# Tuning a minibinder against a viral N-glycosidase

The starting design was a helical minibinder of 94 residues, with its second and fourth helices lying against the riboflavin biosynthesis intermediates N-glycosidase from unclassified Dolichocephalovirinae. Every structure and binding effect described here was computed, not measured.

Target sequence: MAVLDIGSWKPWPSGALSNFPPHAFVFEDVECASMEGLVQAFKFNEPYKQVITCKAVGEAAKNMGRRRNLHWQRAQTLWWKSDAYDRHGPEYQALLDRAYNALATNPDFRDALLATGDHFLTHSIGGRDPHETILTEAEFCTRLMRLRREIREGLR

Starting binder: MKKLKVEELLERFRELAQEFFRENGVSMDDDMLEFIEDFLKSLLPDASDEEKEKFDKVTRRFFKLARREGKKPNDETVEEIFEEFVKAAAKVLS

Folding the sequences together gives this model.
Amino acid sequence: MAVLDIGSWKPWPSGALSNFPPHAFVFEDVECASMEGLVQAFKFNEPYKQVITCKAVGEAAKNMGRRRNLHWQRAQTLWWKSDAYDRHGPEYQALLDRAYNALATNPDFRDALLATGDHFLTHSIGGRDPHETILTEAEFCTRLMRLRREIREGLR
Amino acid sequence: MKKLKVEELLERFRELAQEFFRENGVSMDDDMLEFIEDFLKSLLPDASDEEKEKFDKVTRRFFKLARREGKKPNDETVEEIFEEFVKAAAKVLS
Repeated sequence: MAVLDIGSWKPWPSGALSNFPPHAFVFEDVECASMEGLVQAFKFNEPYKQVITCKAVGEAAKNMGRRRNLHWQRAQTLWWKSDAYDRHGPEYQALLDRAYNALATNPDFRDALLATGDHFLTHSIGGRDPHETILTEAEFCTRLMRLRREIREGLR
Repeated sequence: MKKLKVEELLERFRELAQEFFRENGVSMDDDMLEFIEDFLKSLLPDASDEEKEKFDKVTRRFFKLARREGKKPNDETVEEIFEEFVKAAAKVLS
């Protein structure tokens, strides 16, 4: 029952599993420099801003999305390309699944994920209220543990 | 080596972008320019002096070429034009 807490400031593999590192991947024809860039891009309803935000990493990406917090929180709506997503709907959860599946093609991310062994993953500083964050601790950690299992089982 | 300040680089970008809009007879898109400046503010403080110098050259060259090639910042093209700029800027500010 070992637990590994994920945080961008922590040593490998924990720090490498946060959204901040420059683990590049392509998501639905858009080049993403980091997962943080991609999830922050979901706050912008204009596709060109989404593309530009995807080029950012780490704290820079997070800062780009900060101005959009009141907008998406008021409507509880996020965006990818020309489509609107209800923050609380199954289509957004499917979008998150597709996004993390794309991240899992990055070899450095895969290596860090497998290095966690069978640890239960947490993100203790993560938000828990889906009305206030685009990605809750549960949404994040359950996807990482799913991907770890799938990679081990040869499904990815 | 010339030391370029982040504020000076952002001012040059805005001046060149404003001139680009003005020369084409269209209103400046403040929301777009503010967004692009936020992106640049996320990268420039950590850039080396060499990277800042390359960014300055890329910025001036980009708008010079856009003018020479007759690119117009209108509702259909402005987003693509600035996406291209951001791509070029990000490449030198790695």

The binder's helix 2 supplied most of the interface. Its Phe35 and Phe39 lay over the target's Ile52 and Met64, Met32 leaned against target Tyr48, and Ser42 met target Ala60. Around them, the binder's Asp31 formed a salt bridge with target Lys49, while Glu34 and Asp38 paired with target Arg67. From helix 4, Glu79, Glu83 and Val86 reached the target's Tyr48, Val51 and Ile52, respectively. This design was the first reference, and each trial was built on the best design so far.

## Trial 1

Changing glutamate 34 to asparagine was predicted to leave the binder about as able to bind the target. The shorter, neutral side chain lost the salt bridge to target Arg67, while binder Phe39 gained contact with target Ala56. Binder Asp38 still paired with that arginine, which may explain the tolerance. The reference stayed.

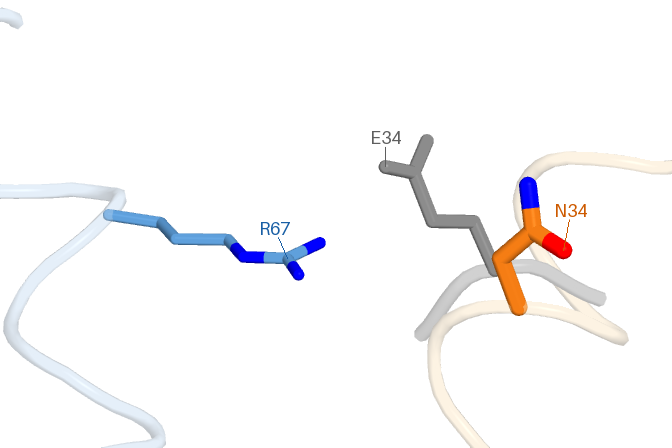
Glutamate 34 to asparagine near Arg67, with the old side chain gray, the new one orange and the target blue. Here and below, any dashes link polar atoms that lie close in one sampled model; the text follows the consensus of the predictions, so the two can differ.

## Trial 2

With serine 42 changed to asparagine and glutamate 79 to lysine, the binder was expected to bind more avidly than the reference. Asn42 kept the contact with target Ala60 and added a hydrogen bond to target Asn63, while Lys79 lay against target Tyr48 as the glutamate had. Binder Ile36 and Phe39 picked up target Ile52 and Ala56, respectively, and binder Glu34 sat less snugly against target Arg67. Neither change could be credited alone, and both went into the new reference.

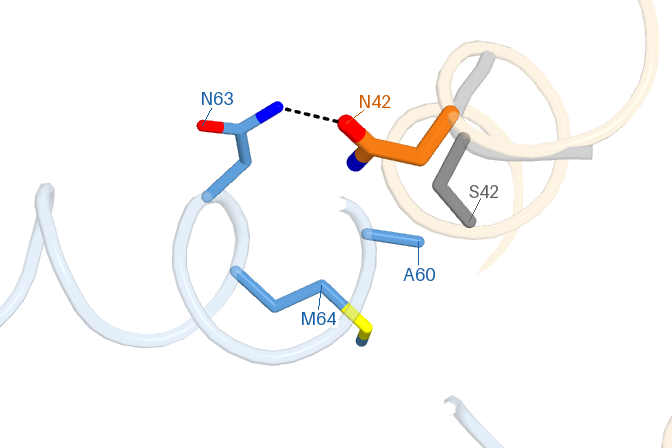
Serine 42 to asparagine, with the target's Ala60, Asn63 and Met64.

## Trial 3

When aspartate 31 became tyrosine, predicted engagement with the target faded sharply, and no reliable binding arrangement emerged. The aspartate had paired with target Lys49, despite sitting near the like-charged target Glu46. Losing that salt bridge, adding a bulky ring, or both probably outweighed any relief from repulsion. The change was dropped.

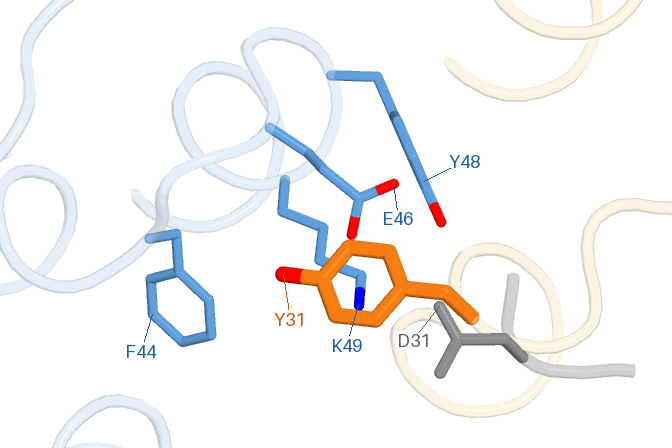
Aspartate 31 to tyrosine, overlaid on the earlier pose near the target's Glu46 and Lys49.

## Trial 4

Once methionine 32 was changed to lysine and isoleucine 36 to valine, the modelled interaction was severely undermined. The original residues had covered target Tyr48 and Ile52, respectively, and the variant could not be placed with confidence. Adding a charge and trimming a neighbor plausibly spoiled this nonpolar patch. Neither change was kept.

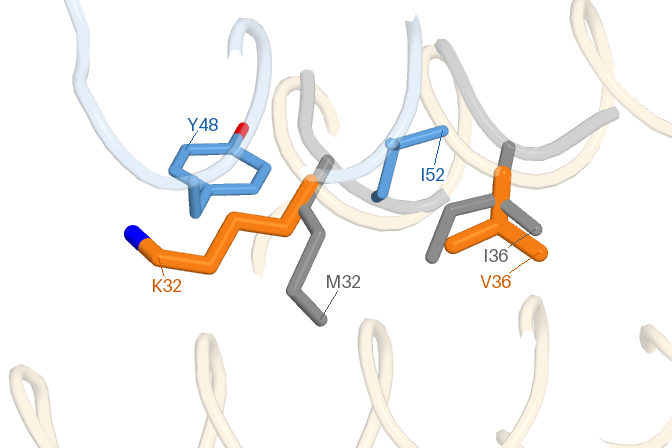
Methionine 32 to lysine and isoleucine 36 to valine, overlaid on the earlier pose beside target Tyr48 and Ile52.

## Trial 5

The variant with methionine 32 to glutamate and glutamate 83 to alanine was predicted to be far less able to bind. Both original side chains had touched target Tyr48, and Glu83 also reached target Val51. No dependable model remained to inspect, but a carboxylate seemed a poor substitute for methionine against an aromatic ring. The reference stood.

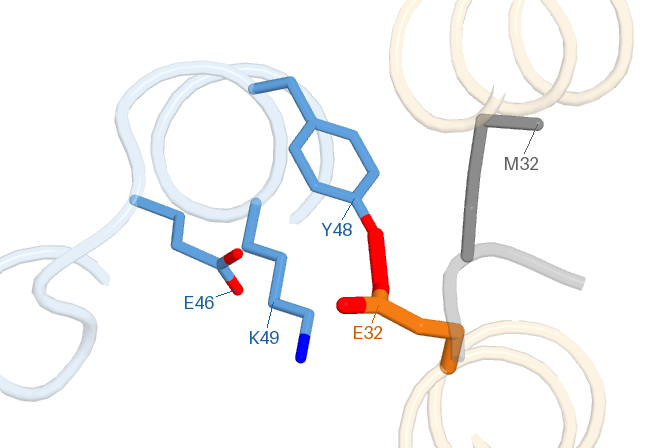
Methionine 32 to glutamate, with the target's Glu46, Tyr48 and Lys49.

## Trial 6

With methionine 32 changed to glutamine and aspartate 38 to serine, the binder was expected to bind far less avidly. This put a polar amide where methionine had met target Tyr48 and removed the aspartate's salt bridge to target Arg67. Either loss could have mattered, and the binder's position became uncertain. Both changes were discarded.

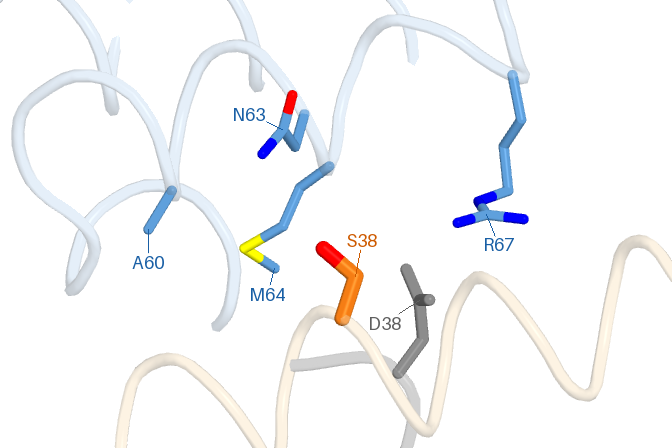
Aspartate 38 to serine, with the target's Asn63, Met64 and Arg67.

## Trial 7

Changing aspartate 31 to serine and phenylalanine 35 to alanine made predicted engagement fall away steeply, leaving no trustworthy pose. Phe35 had nestled among the target's Phe44, Lys49, Ile52 and Met64, a space that a methyl group could hardly fill. Serine also gave up the charge pairing with target Lys49, so the causes could not be separated. The reference was retained.

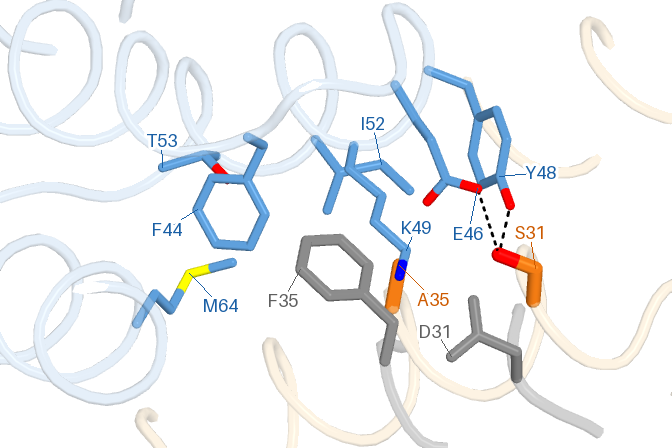
Phenylalanine 35 to alanine and aspartate 31 to serine, with the target's Phe44, Lys49, Ile52 and Met64.

## Trial 8

After methionine 32 was changed to glutamine and asparagine 42 back to serine, the computed interaction was greatly weakened. The binder shifted: Gln32 hydrogen-bonded to target Tyr48, and Ser42 only grazed the surface around target Ala60. Binder Lys79 found target Glu46, but binder Asp31 lost target Lys49 and binder Ile36 left target Ile52. The new polar contacts apparently could not repay the lost fit, and the variant was set aside.

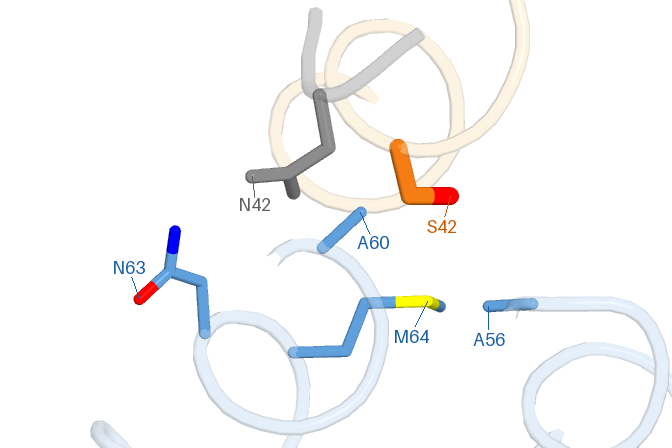
Asparagine 42 to serine, with the target's Ala56, Ala60, Asn63 and Met64.

## Trial 9

Changing both aspartate 31 and isoleucine 36 to tyrosine was predicted to leave the binder much less able to bind. No convincing complex formed in the model. Tyr31 had already done comparable harm alone, so this said little about a ring replacing isoleucine against target Ile52. Neither was carried forward.

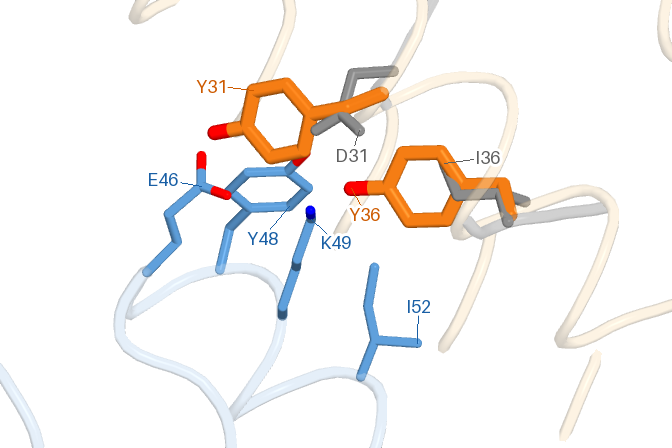
Aspartate 31 and isoleucine 36 to tyrosine, overlaid on the earlier pose near target Lys49 and Ile52.

## Trial 10

The binder with methionine 32 to lysine and phenylalanine 35 to tyrosine was expected to bind much less avidly. It could not be positioned reliably. The lysine brought charge to target Tyr48, and the tyrosine brought a hydroxyl to the largely nonpolar site around target Phe44, Ile52 and Met64. Either might have been costly, and the reference held.

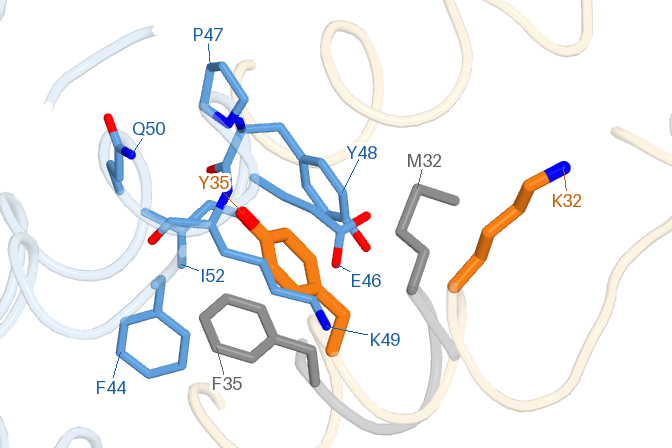
Phenylalanine 35 to tyrosine and methionine 32 to lysine, overlaid on the earlier pose near target Phe44, Tyr48 and Ile52.

## Trial 11

With phenylalanine 35 changed to tyrosine and lysine 87 to glutamine, predicted engagement dropped sharply and the pose was unresolved. Lys87 had only brushed target Lys55, making the tyrosine the likelier cause, though it was never tested alone. The phenylalanine's site may have had neither room nor a partner for a hydroxyl. The pair was dropped.

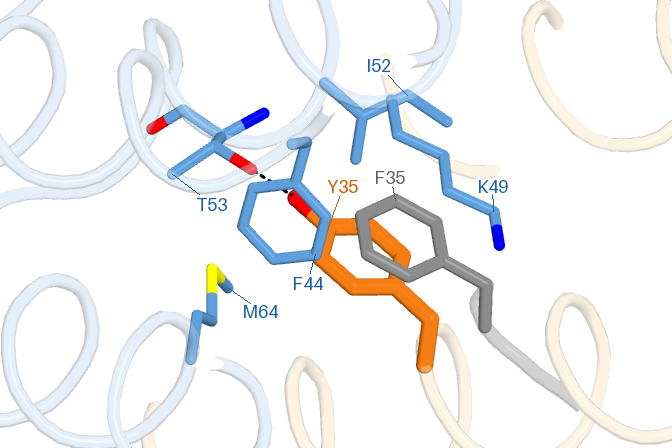
Phenylalanine 35 to tyrosine, with the target's Phe44, Lys49, Ile52 and Met64.

## Trial 12

Once alanine 90 became phenylalanine, the modelled interaction was weakened. The ring rested on target Lys55, which alanine had only skimmed, but binder Phe39 lost target Lys55 and Ala56, and binder Ile36 lost target Ile52. Bulk on helix 4 seemed to come at the expense of helix 2, and the alanine stayed.

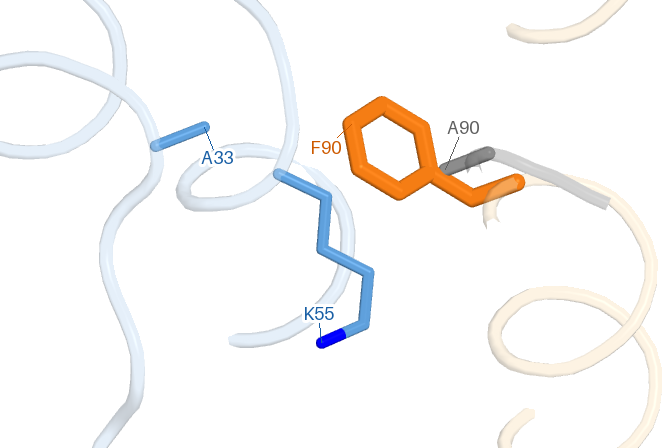
Alanine 90 to phenylalanine, with the target's Ala33 and Lys55.

## Trial 13

Changing glutamate 83 to valine was predicted to leave the binder far better able to bind. The glutamate had lain against target Tyr48 and Val51 without a salt bridge. Valine kept Tyr48 and reached target Ile52 instead of Val51. Replacing an unpaired charge with a compact hydrophobic group probably suited this nonpolar surface, and the variant became the reference.

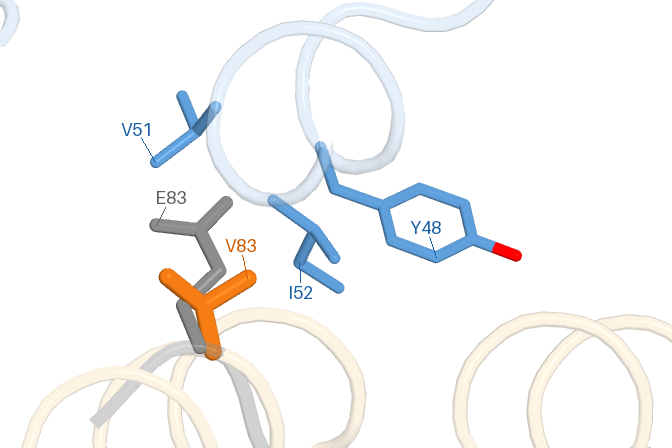
Glutamate 83 to valine, with the target's Tyr48, Val51 and Ile52.

## Trial 14

With lysine 5 changed to serine and asparagine 42 to alanine, the binder was expected to bind about as avidly as the reference. Position 5 made no lasting target contact either way. Ala42 still met target Ala60 but could not hydrogen-bond to target Asn63, suggesting that this bond was dispensable here. The reference was unchanged.

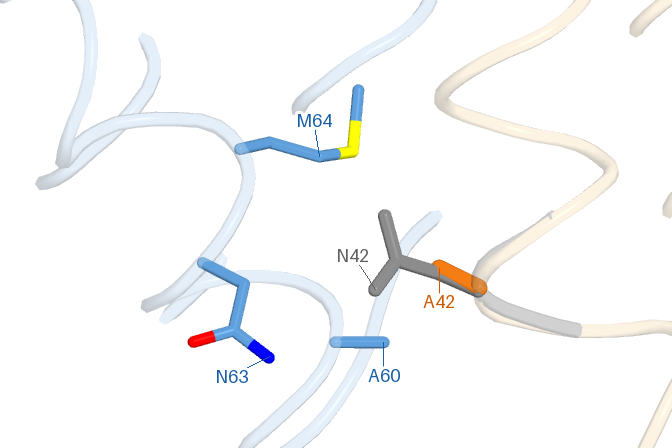
Asparagine 42 to alanine, with the target's Ala60, Asn63 and Met64.

## Trial 15

When methionine 32 became glutamine and leucine 65 became glutamate, predicted engagement faded. Gln32 scarcely reached target Tyr48, although binder Val86 gained contact with target Lys55. Position 65, on helix 3, lay outside the interface, so the lost methionine contact was the simpler explanation, though an effect on the binder's fold remained possible. Neither change was kept.

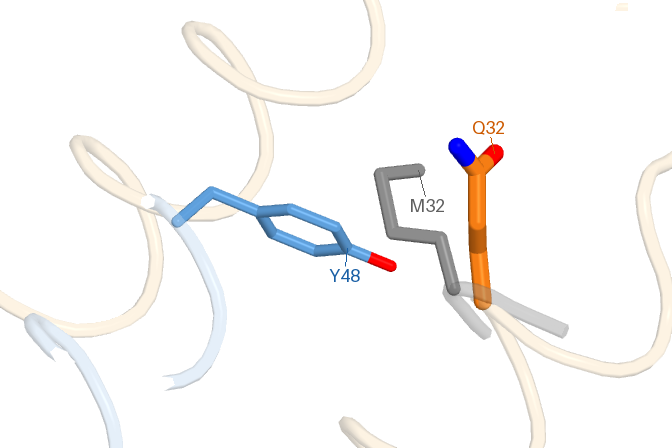
Methionine 32 to glutamine, beside the target's Tyr48.

## Trial 16

Once methionine 32 was changed to glutamine and alanine 90 to valine, the computed interaction was undermined. Glutamine again made only glancing contact with target Tyr48. Ala90 sat against target Lys55 in this reference, and the larger valine touched it less. Both losses may have contributed, and the reference stood.

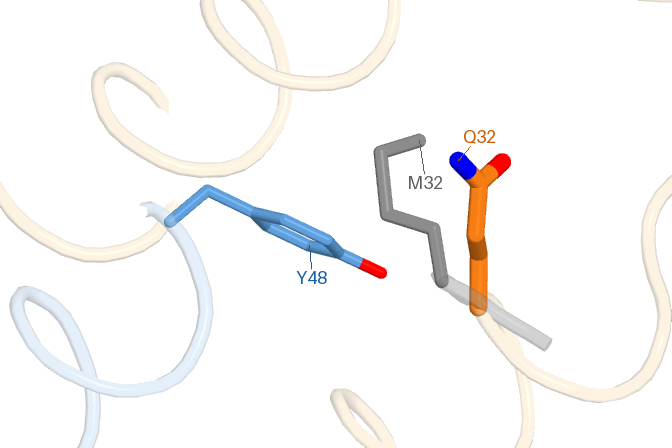
Methionine 32 to glutamine, shown against the target's Tyr48.

## Trial 17

Changing proline 45 to lysine was predicted to leave the binder about as able to bind. Neither side chain made persistent contact with the target. Binder Asn42 lost its hydrogen bond to target Asn63, again suggesting that the bond contributed little. The proline was retained.

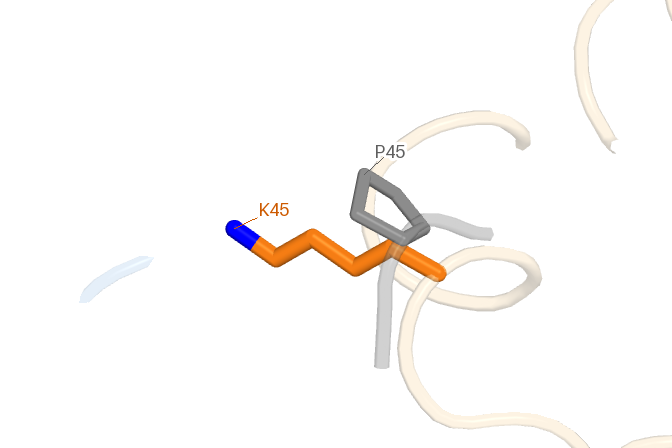
Proline 45 to lysine, with no target residue close enough to draw.

## Trial 18

The binder with lysine 87 to alanine was expected to bind about as avidly as the reference. The lysine had grazed target Val51, whereas alanine rested against target Lys55. This looked like an even trade at the rim of the interface, and it was not adopted.

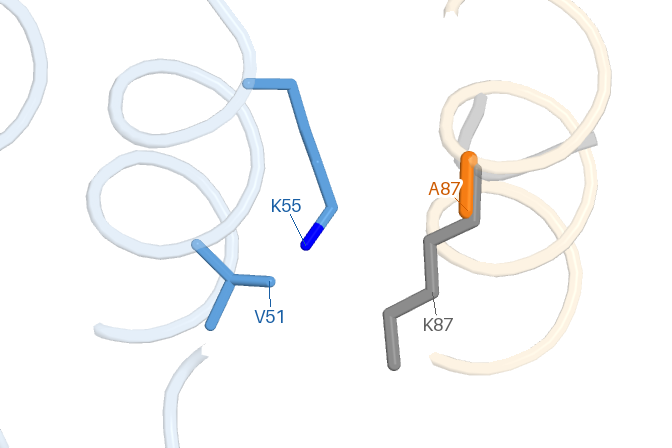
Lysine 87 to alanine, with the target's Val51 and Lys55.

## The final design and what the target wants

The best design came from trial 13 and carried serine 42 to asparagine, glutamate 79 to lysine and glutamate 83 to valine. It was predicted to bind far better than the start, with a confidently modelled interface.

Final binder: MKKLKVEELLERFRELAQEFFRENGVSMDDDMLEFIEDFLKNLLPDASDEEKEKFDKVTRRFFKLARREGKKPNDETVKEIFVEFVKAAAKVLS

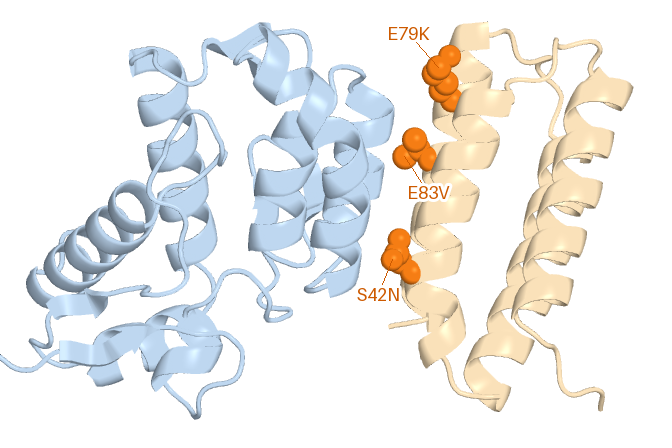
The final complex, with the target pale blue, the binder pale orange and the side chains that differ from the start as orange spheres.

The predictions favored a continuous hydrophobic face over the target's Tyr48, Ile52 and Met64, built from the binder's Met32, Phe35, Ile36, Phe39, Val83 and Val86. Valine in place of glutamate at 83 was the clearest single gain. Every variant that replaced Met32 or Phe35 fared worse, although each carried a second change.

Around that face, they favored keeping the binder's Asp31 opposite target Lys49 and, less certainly, Asp38 opposite target Arg67. Lys79 beside target Tyr48 came with a gain but was never isolated. Binder position 42 accepted asparagine or alanine against target Ala60, and positions 34, 45 and 87 tolerated the changes tried.

On the binder, the predictions argued against polar or charged residues at 32, a smaller or hydroxylated side chain at 35, loss of the acid at 31, an unpaired carboxylate at 83, and bulk at 90, where alanine fared best beside target Lys55.